The target is a DUF982 domain-containing protein from Alphaproteobacteria.

Target sequence: MSQYRVLFAKQILGVPFTVGTVEITRARDPERAMRAAALRFARQHGVEDWRERADLAELDGVAAQAS

Starting minibinder, 94 residues: SKPKREETKEALTAMIETARSNALKVAGMDIERIDRLKRRVGAAPAVSDELMDEYESIIKAQAAAGAEQSKIDEMNTNLSKLRALVAKKRAAEQ

The predicted pose of the binder on its target:
């Protein structure tokens, strides 16, 4: 399983402003990590859907951990 | 018709929430100062240079208090984007 970081941004006049970062410590693949992060982001902001508070969700680079 | 929204106020409000969250992790930070800035933004007709300058001053206070550099860099990046957006919007309104 891998560690993932997902950035949520609100796009204002075409410019992304980061409004949240969710780290998923263990997930089998990027798609599961995105789904889990979106659910956590939504809960943290008290909404049913992350799209009520952000316009973009992107995986930040996943750094390989050698040790 | 729908009421107009001030998009740059939305951006600054979100930025202030991030600054507040960061400040809670740093000893000695003035949380009420951050909350006052949020109220000023809500009451203002538009994002002014004074509001952005106060936000910048809050970043500097957090840096001086030893806040994590990655968080300071994120806030400064958002501020730079906001200043550019406000300048572009003002030019378009001329």
């Amino acid at each position: 399983m891998s560690q993932y970081r997902v950035l949520f941004a609100k796009q204002i006049l075409g410019v992304p402003f980061t409004v949240g970062t969710v780290e998923i410590t263990r997930a089998r693949d990027p798609e599961r990590a995105m789904r889990a992060a979106a659910l956590r982001f939504a809960r943290q902001h008290g909404v049913e859907d992350w799209r009520e508070r952000a316009d973009l969700a992107e995986l930040d680079g996943v750094a390989a951990q050698a040790s | 018709s729908k009421p107009k929204r001030e998009e740059t106020k939305e951006a600054l409000t979100a930025m202030i929430e991030t600054a507040r969250s960061n400040a809670l992790k740093v000893a000695g930070m003035d949380i009420e100062r951050i909350d006052r800035l949020k109220r000023r933004v809500g009451a203002a007709p538009a994002v002014s240079d004074e509001l952005m300058d106060e936000y910048e001053s809050i970043i500097k206070a957090q840096a001086a208090a030893g806040a994590e550099q990655s968080k300071i860099d994120e806030m400064n990046t958002n501020l730079s984007k906001l200043r550019a957006l406000v300048a572009k919007k003002r030019a378009a309104e001329q």

Nothing here is measured experimentally: all structures and binding effects are computational predictions.

In the computational screen, p.Met15Tyr is predicted to weaken binding relative to the starting design, which serves as the template until a candidate beats it. Binder Met15, in helix 1, rests against target Phe17. With tyrosine there, the complex cannot be modelled reliably. A flexible methionine may fit beside the target's ring in a way that a rigid, bulkier aromatic cannot.

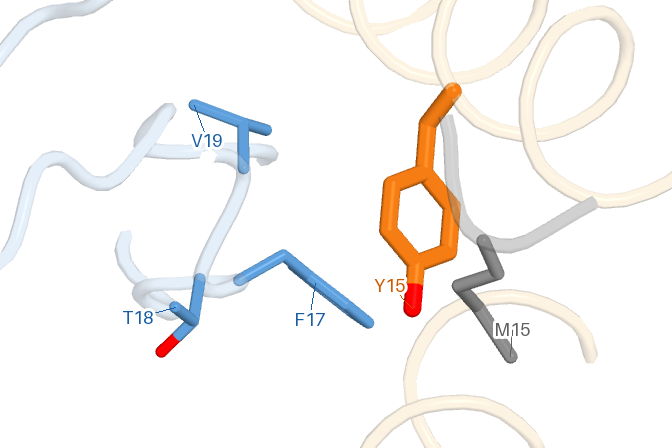
The p.Met15Tyr variant laid onto the earlier design's pose, with the old side chain in gray, the new one in orange, and target Phe17, Thr18 and Val19 in blue. Throughout, dashed lines are the polar contacts of just the one model drawn; the description keeps to bonds found in a majority of the models.

The edit p.Glu7Ile is expected to impair binding. In the template, Glu7 of helix 1 lies against Leu13, a loop residue of the target. Isoleucine might seem a natural partner for leucine, but the candidate has no dependable binding pose, and the contacts do not explain the loss.

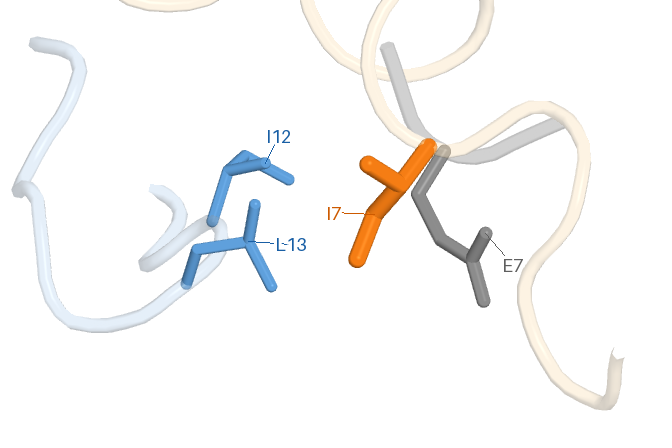
Close-up of p.Glu7Ile with target Ile12 and Leu13.

For p.Leu82Asn versus the template, the predicted binding advantage goes to the template. Binder Leu82 sits in helix 4 and meets target Phe17. The asparagine variant cannot be placed with confidence, plausibly because a small polar amide is a poor substitute for leucine's hydrocarbon surface next to an aromatic ring.

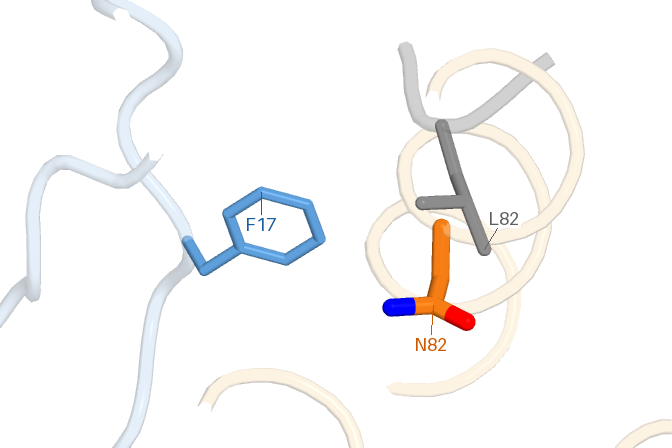
Close-up of p.Leu82Asn with target Phe17.

The screen predicts weaker binding for p.Leu82Arg. The same contact between binder Leu82 and target Phe17 is at stake, and again no trustworthy pose emerges. Arginine has a hydrocarbon stem, but its charged tip is likely to be costly in this nonpolar spot.

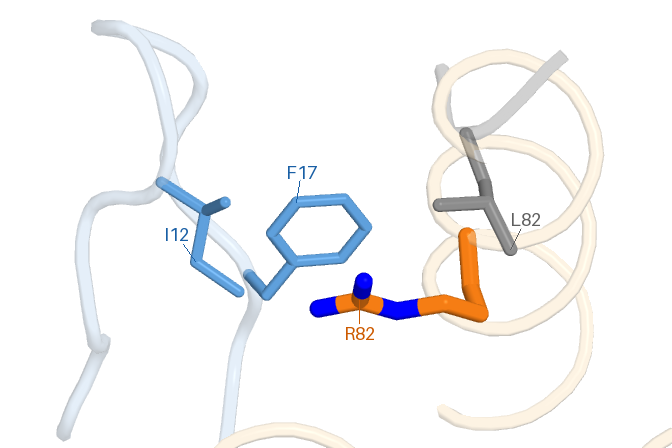
The edit p.Leu82Arg beside target Ile12 and Phe17.

The candidate p.Leu82Trp is predicted to bind less well than the template. Tryptophan offers target Phe17 plenty of nonpolar surface in place of the leucine, yet the binder's position becomes uncertain. Hydrophobicity alone seems insufficient, and the fused rings may be too broad for the space.

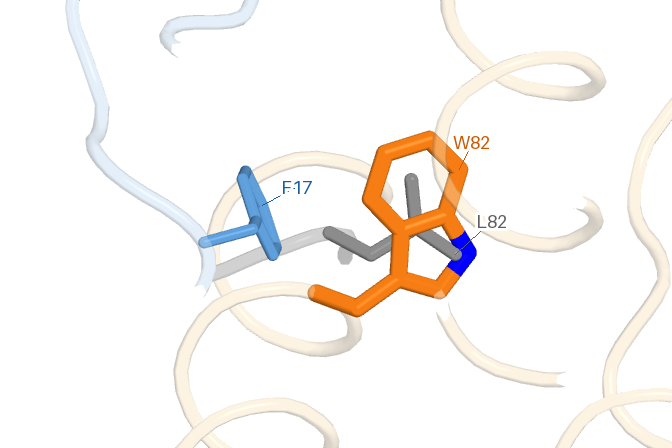
Target Phe17 and the binder edit p.Leu82Trp.

Between p.Leu85Phe and the template, computed binding favors the template. Leu85, in binder helix 4, nestles among target Leu13, Val15 and Phe17. Phenylalanine keeps the nonpolar character but gives no convincing complex, which suggests that this cluster suits a branched side chain better than a larger, flat ring.

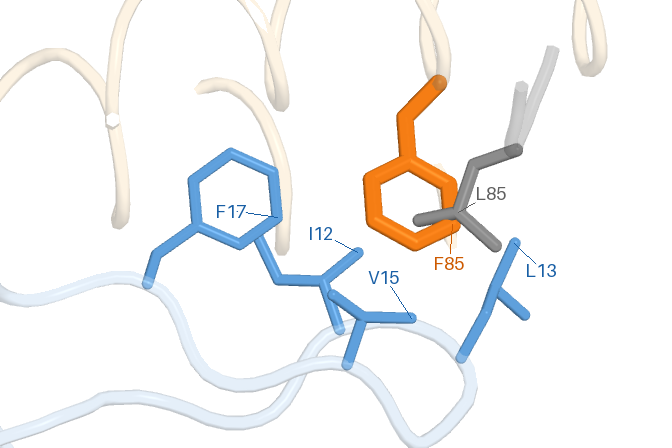
Close-up of p.Leu85Phe with target Ile12, Leu13, Val15 and Phe17.

In the screen, p.Glu7Gly is predicted to leave binding about the same. Where binder Glu7 leans on target Leu13, glycine only grazes Ile12 and Leu13. Elsewhere, binder Thr18 gains a hydrogen bond to the backbone of target Val19. Either the glutamate contributes little or the new bond offsets its loss. The template keeps Glu7.

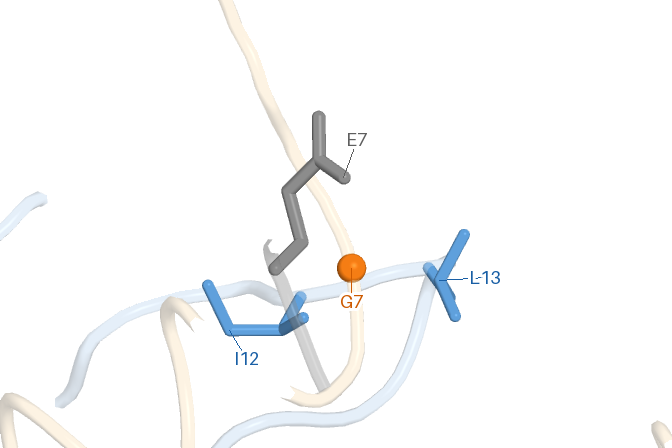
The edit p.Glu7Gly beside target Ile12 and Leu13.

The edit p.Lys81Glu is expected to weaken binding. Lys81 of binder helix 4 does two jobs: it lies along target Val15 and Phe17, and it hydrogen-bonds to the backbone of target Pro16. The variant's pose is unresolved. Proline's backbone can only accept a hydrogen bond, so a likely cause is that glutamate, shorter and negatively charged, has no donor to offer it.

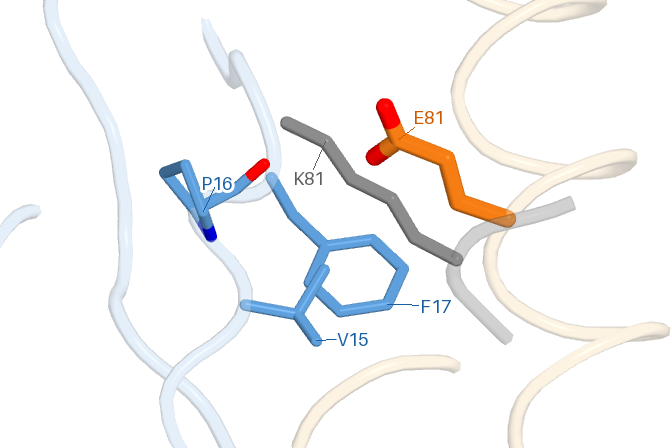
Close-up of p.Lys81Glu with target Val15, Pro16 and Phe17.

For p.Ala14Leu versus the template, the predicted binding advantage goes to the variant. Ala14 in binder helix 1 scarcely reaches target Val19, whereas leucine settles against both Val19 and Lys10. The longer side chain appears to fill a gap over the target's strands, where the hydrocarbon stem of a lysine can serve as a nonpolar partner. This candidate becomes the template.

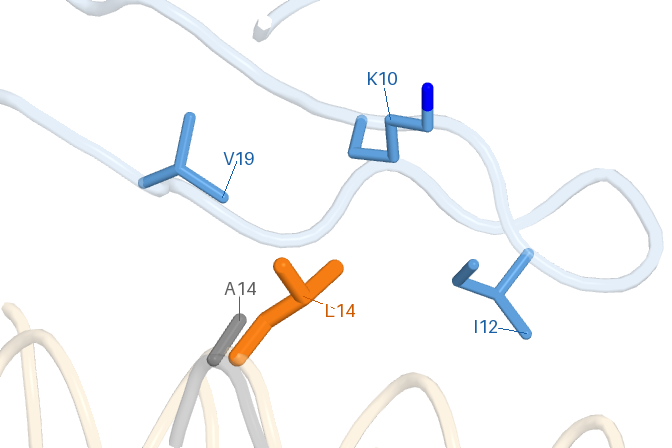
The edit p.Ala14Leu with target Lys10, Ile12 and Val19.

The screen predicts that p.Ala11Leu greatly weakens binding. Binder Ala11, one helical turn from position 14, already sits snugly against target Ile12 and Phe17, and with leucine no reliable pose is found. The substitution that helps where alanine falls short of the target probably causes crowding where alanine already reaches it.

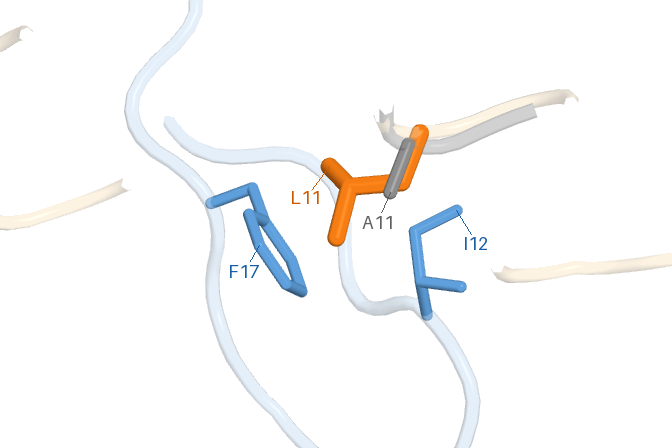
The p.Ala11Leu variant laid onto the earlier design's pose, with target Ile12 and Phe17.

The edit p.Ser70Lys is expected to make no real difference to binding. Ser70, in binder helix 4, only brushes target Arg5 and Glu23. Lysine forms a salt bridge with Glu23 but also brings its positive charge close to Arg5, so attraction and repulsion may cancel. The edit is not carried forward.

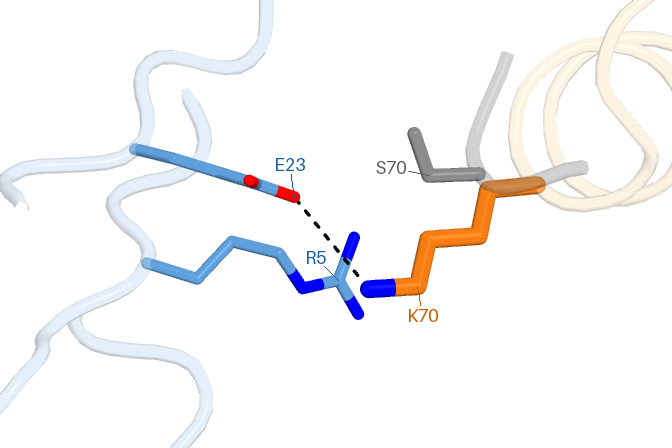
Close-up of p.Ser70Lys with target Arg5 and Glu23.

When p.Leu85Phe is set against the template that now carries Leu14, the template has a large advantage in predicted binding. Binder Leu85 still touches target Leu13, Val15 and Phe17, and the phenylalanine variant again lacks a credible pose. The added packing in helix 1 does not appear to make up for a poorly fitting ring in helix 4.

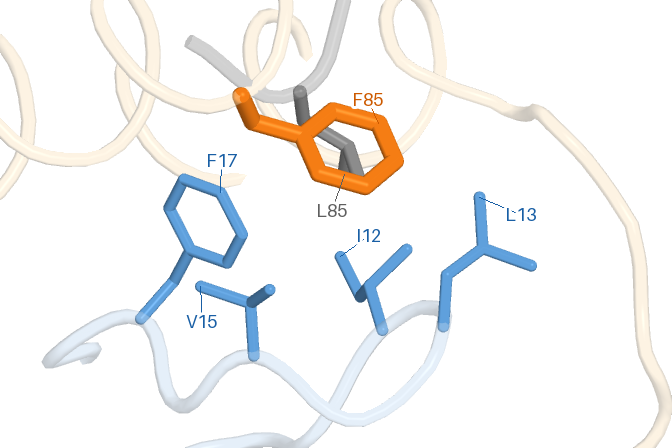
The edit p.Leu85Phe among target Ile12, Leu13, Val15 and Phe17.

In the screen, p.Leu82Val is predicted to weaken binding. Valine is nonpolar like the binder's leucine, but it is shorter and less comfortable in a helix. It may fail to reach target Phe17 as leucine does, although the modelled complex is too uncertain to show this.

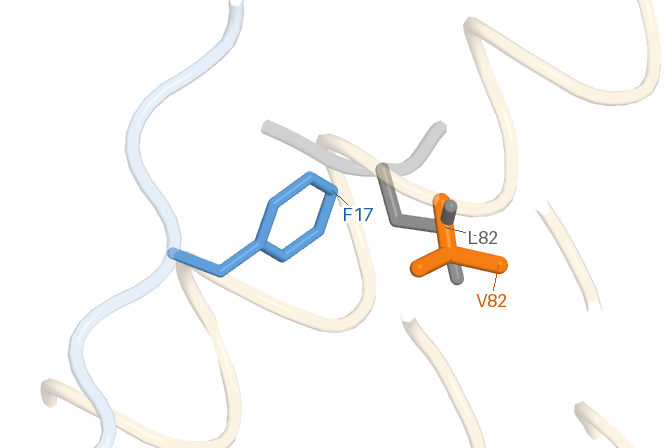
Close-up of p.Leu82Val with target Phe17.

The edit p.Ala11Tyr is expected to impair binding severely. A large ring replaces the binder methyl group that tucks against target Ile12 and Phe17, and the binder no longer takes up a well-defined position. Together with the leucine result, this points to a site with room for only a small side chain.

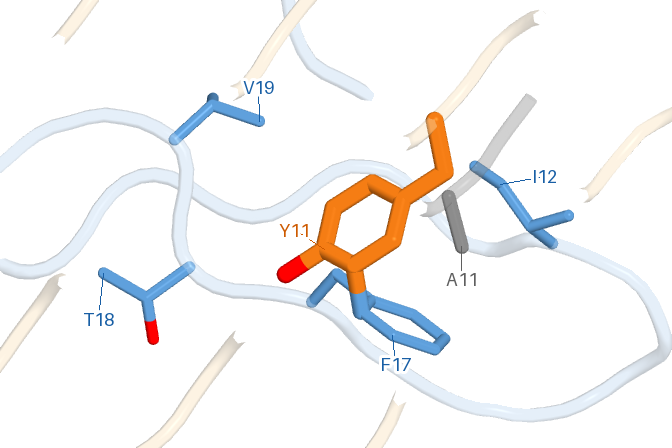
The edit p.Ala11Tyr with target Ile12, Phe17, Thr18 and Val19.

Between p.Glu74Val and the template, computed binding favors the variant. Glu74, in binder helix 4, contacts target Thr18 and hydrogen-bonds to target Thr21. Valine keeps the Thr18 contact and gives up the bond. A compact nonpolar group may suit this strand surface better than a carboxylate, whose hydrogen bond might not repay the cost of shedding water. Val74 joins Leu14 in the template.

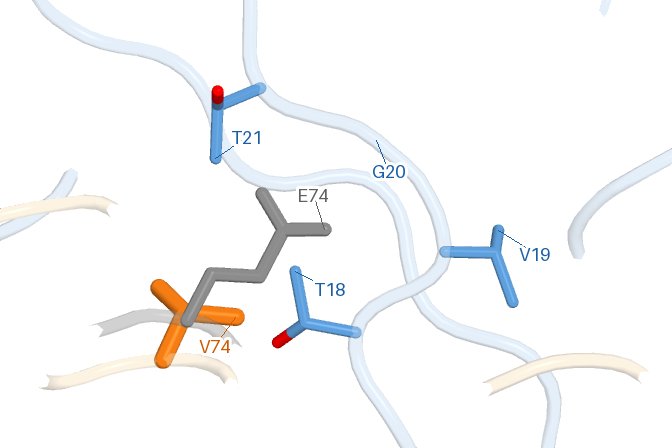
Close-up of p.Glu74Val with target Thr18, Val19, Gly20 and Thr21.

The screen predicts much weaker binding for p.Lys81Val. Valine still touches target Phe17, but loses the lysine's contact with Val15 and its hydrogen bond to the Pro16 backbone. Elsewhere, binder Thr18 now meets target Val19 and binder Lys71 bonds to the backbone of target Thr21, without making good the loss. As with glutamate, the likely lesson is that position 81 needs both reach and a hydrogen-bond donor.

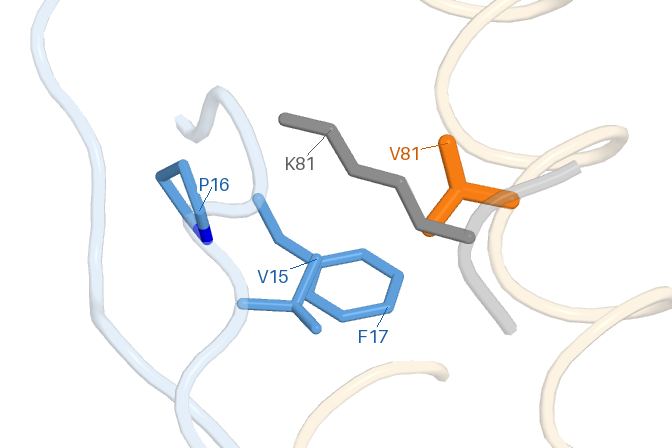
The edit p.Lys81Val beside target Val15, Pro16 and Phe17.

The edit p.Leu82Tyr is expected to leave binding much as it is. Tyrosine takes over the leucine's contact with target Phe17, while binder Lys81 loses its own contact with that ring. A single ring may supply nonpolar reach without tryptophan's breadth. However, the other edits at position 82 come on earlier templates, so this tolerance could also reflect the changed background. Leu82 stays.

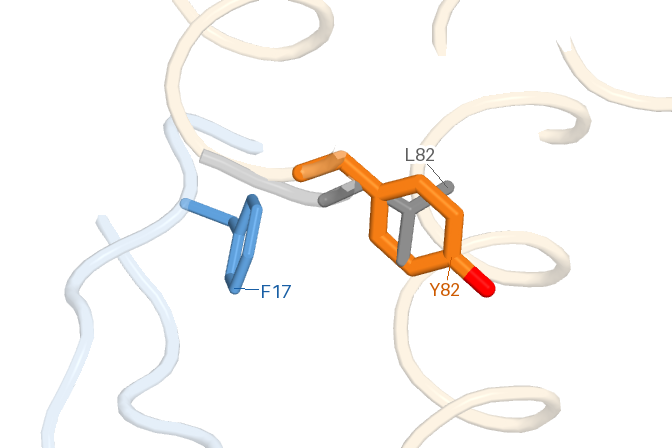
Close-up of p.Leu82Tyr with target Phe17.

For p.Thr18Phe versus the template, the predicted binding advantage lies with the variant. The binder's Thr18, in helix 1, makes only glancing contact with the target's Thr18 and Val19. Phenylalanine extends across target Val19, Gly20 and Thr21. Because glycine has no side chain, the strand probably presents an open patch that a flat ring can cover. Phe18 is carried into the template.

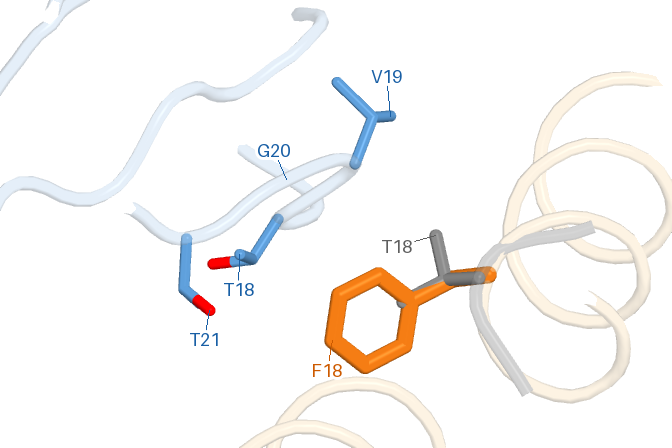
The binder edit p.Thr18Phe with target Thr18, Val19, Gly20 and Thr21.

In the screen, p.Leu85Phe is predicted to weaken binding on the template carrying Leu14, Phe18 and Val74. Here binder Leu85 contacts target Leu13 and Phe17, and the modelled phenylalanine keeps both and adds Ile12. Binder Glu7 also gains contact with Ile12, but binder Leu82 loses its hold on Phe17. The ring seems to win its extra contact at a neighbor's expense, consistent with a poor fit on the earlier templates too. Leu85 stays.

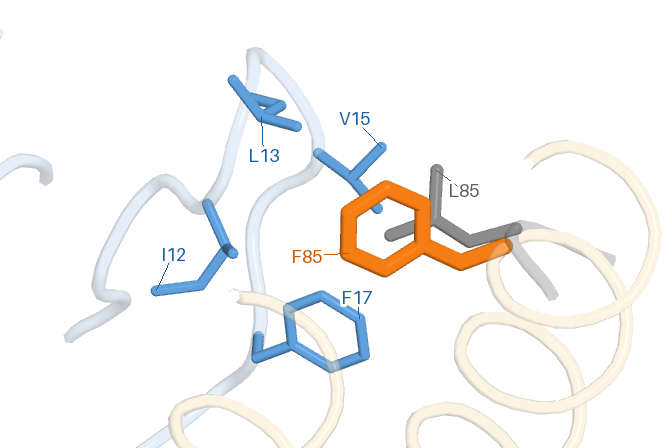
Target Ile12, Leu13, Val15 and Phe17 around the binder edit p.Leu85Phe.

The best design of the series is p.Ala14Leu + p.Thr18Phe + p.Glu74Val. Its predicted binding is far better than that of the starting design, and its interface is modelled with confidence.

Final sequence: SKPKREETKEALTLMIEFARSNALKVAGMDIERIDRLKRRVGAAPAVSDELMDEYESIIKAQAAAGAEQSKIDVMNTNLSKLRALVAKKRAAEQ

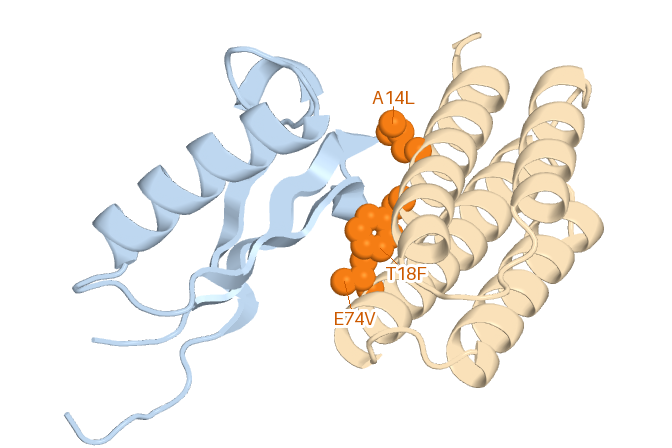
The whole final complex, with the target in pale blue, the binder in pale orange, and the side chains that differ from the start as orange spheres.

The predictions favor a binder whose helices 1 and 4 surround target Phe17 with closely fitted side chains. Binder Ala11, Met15, Asn78, Lys81, Leu82 and Leu85 all touch that ring. Position 11 does best small, position 15 prefers flexible methionine to tyrosine, and position 85 prefers leucine to phenylalanine on every template tried. Leucine also suits position 82, where only tyrosine matches it. Two polar side chains tie this core to the target's backbone: Lys81 bonds to Pro16, and Asn78, which is never varied, bonds to Thr18.

The predicted gains lie beside this core, along the target's strand from Thr18 to Thr21, and all come from nonpolar side chains. Leucine at binder position 14 and phenylalanine at 18 reach surface that smaller residues hardly touch, and valine at 74 is preferred to glutamate even at the price of a hydrogen bond.

The predictions argue against bulk at binder position 11, aromatic rings like those tried at 15 and 85, and any edit at 81 that gives up lysine's length and donor group. They also disfavor asparagine, arginine, tryptophan or valine at 82, and isoleucine at 7, although glycine is tolerated there. A salt bridge from position 70 to target Glu23 brings no computed benefit, possibly because target Arg5 is so close. Added nonpolar surface is expected to help where the binder falls short of the target, and to risk the fit where it is already close.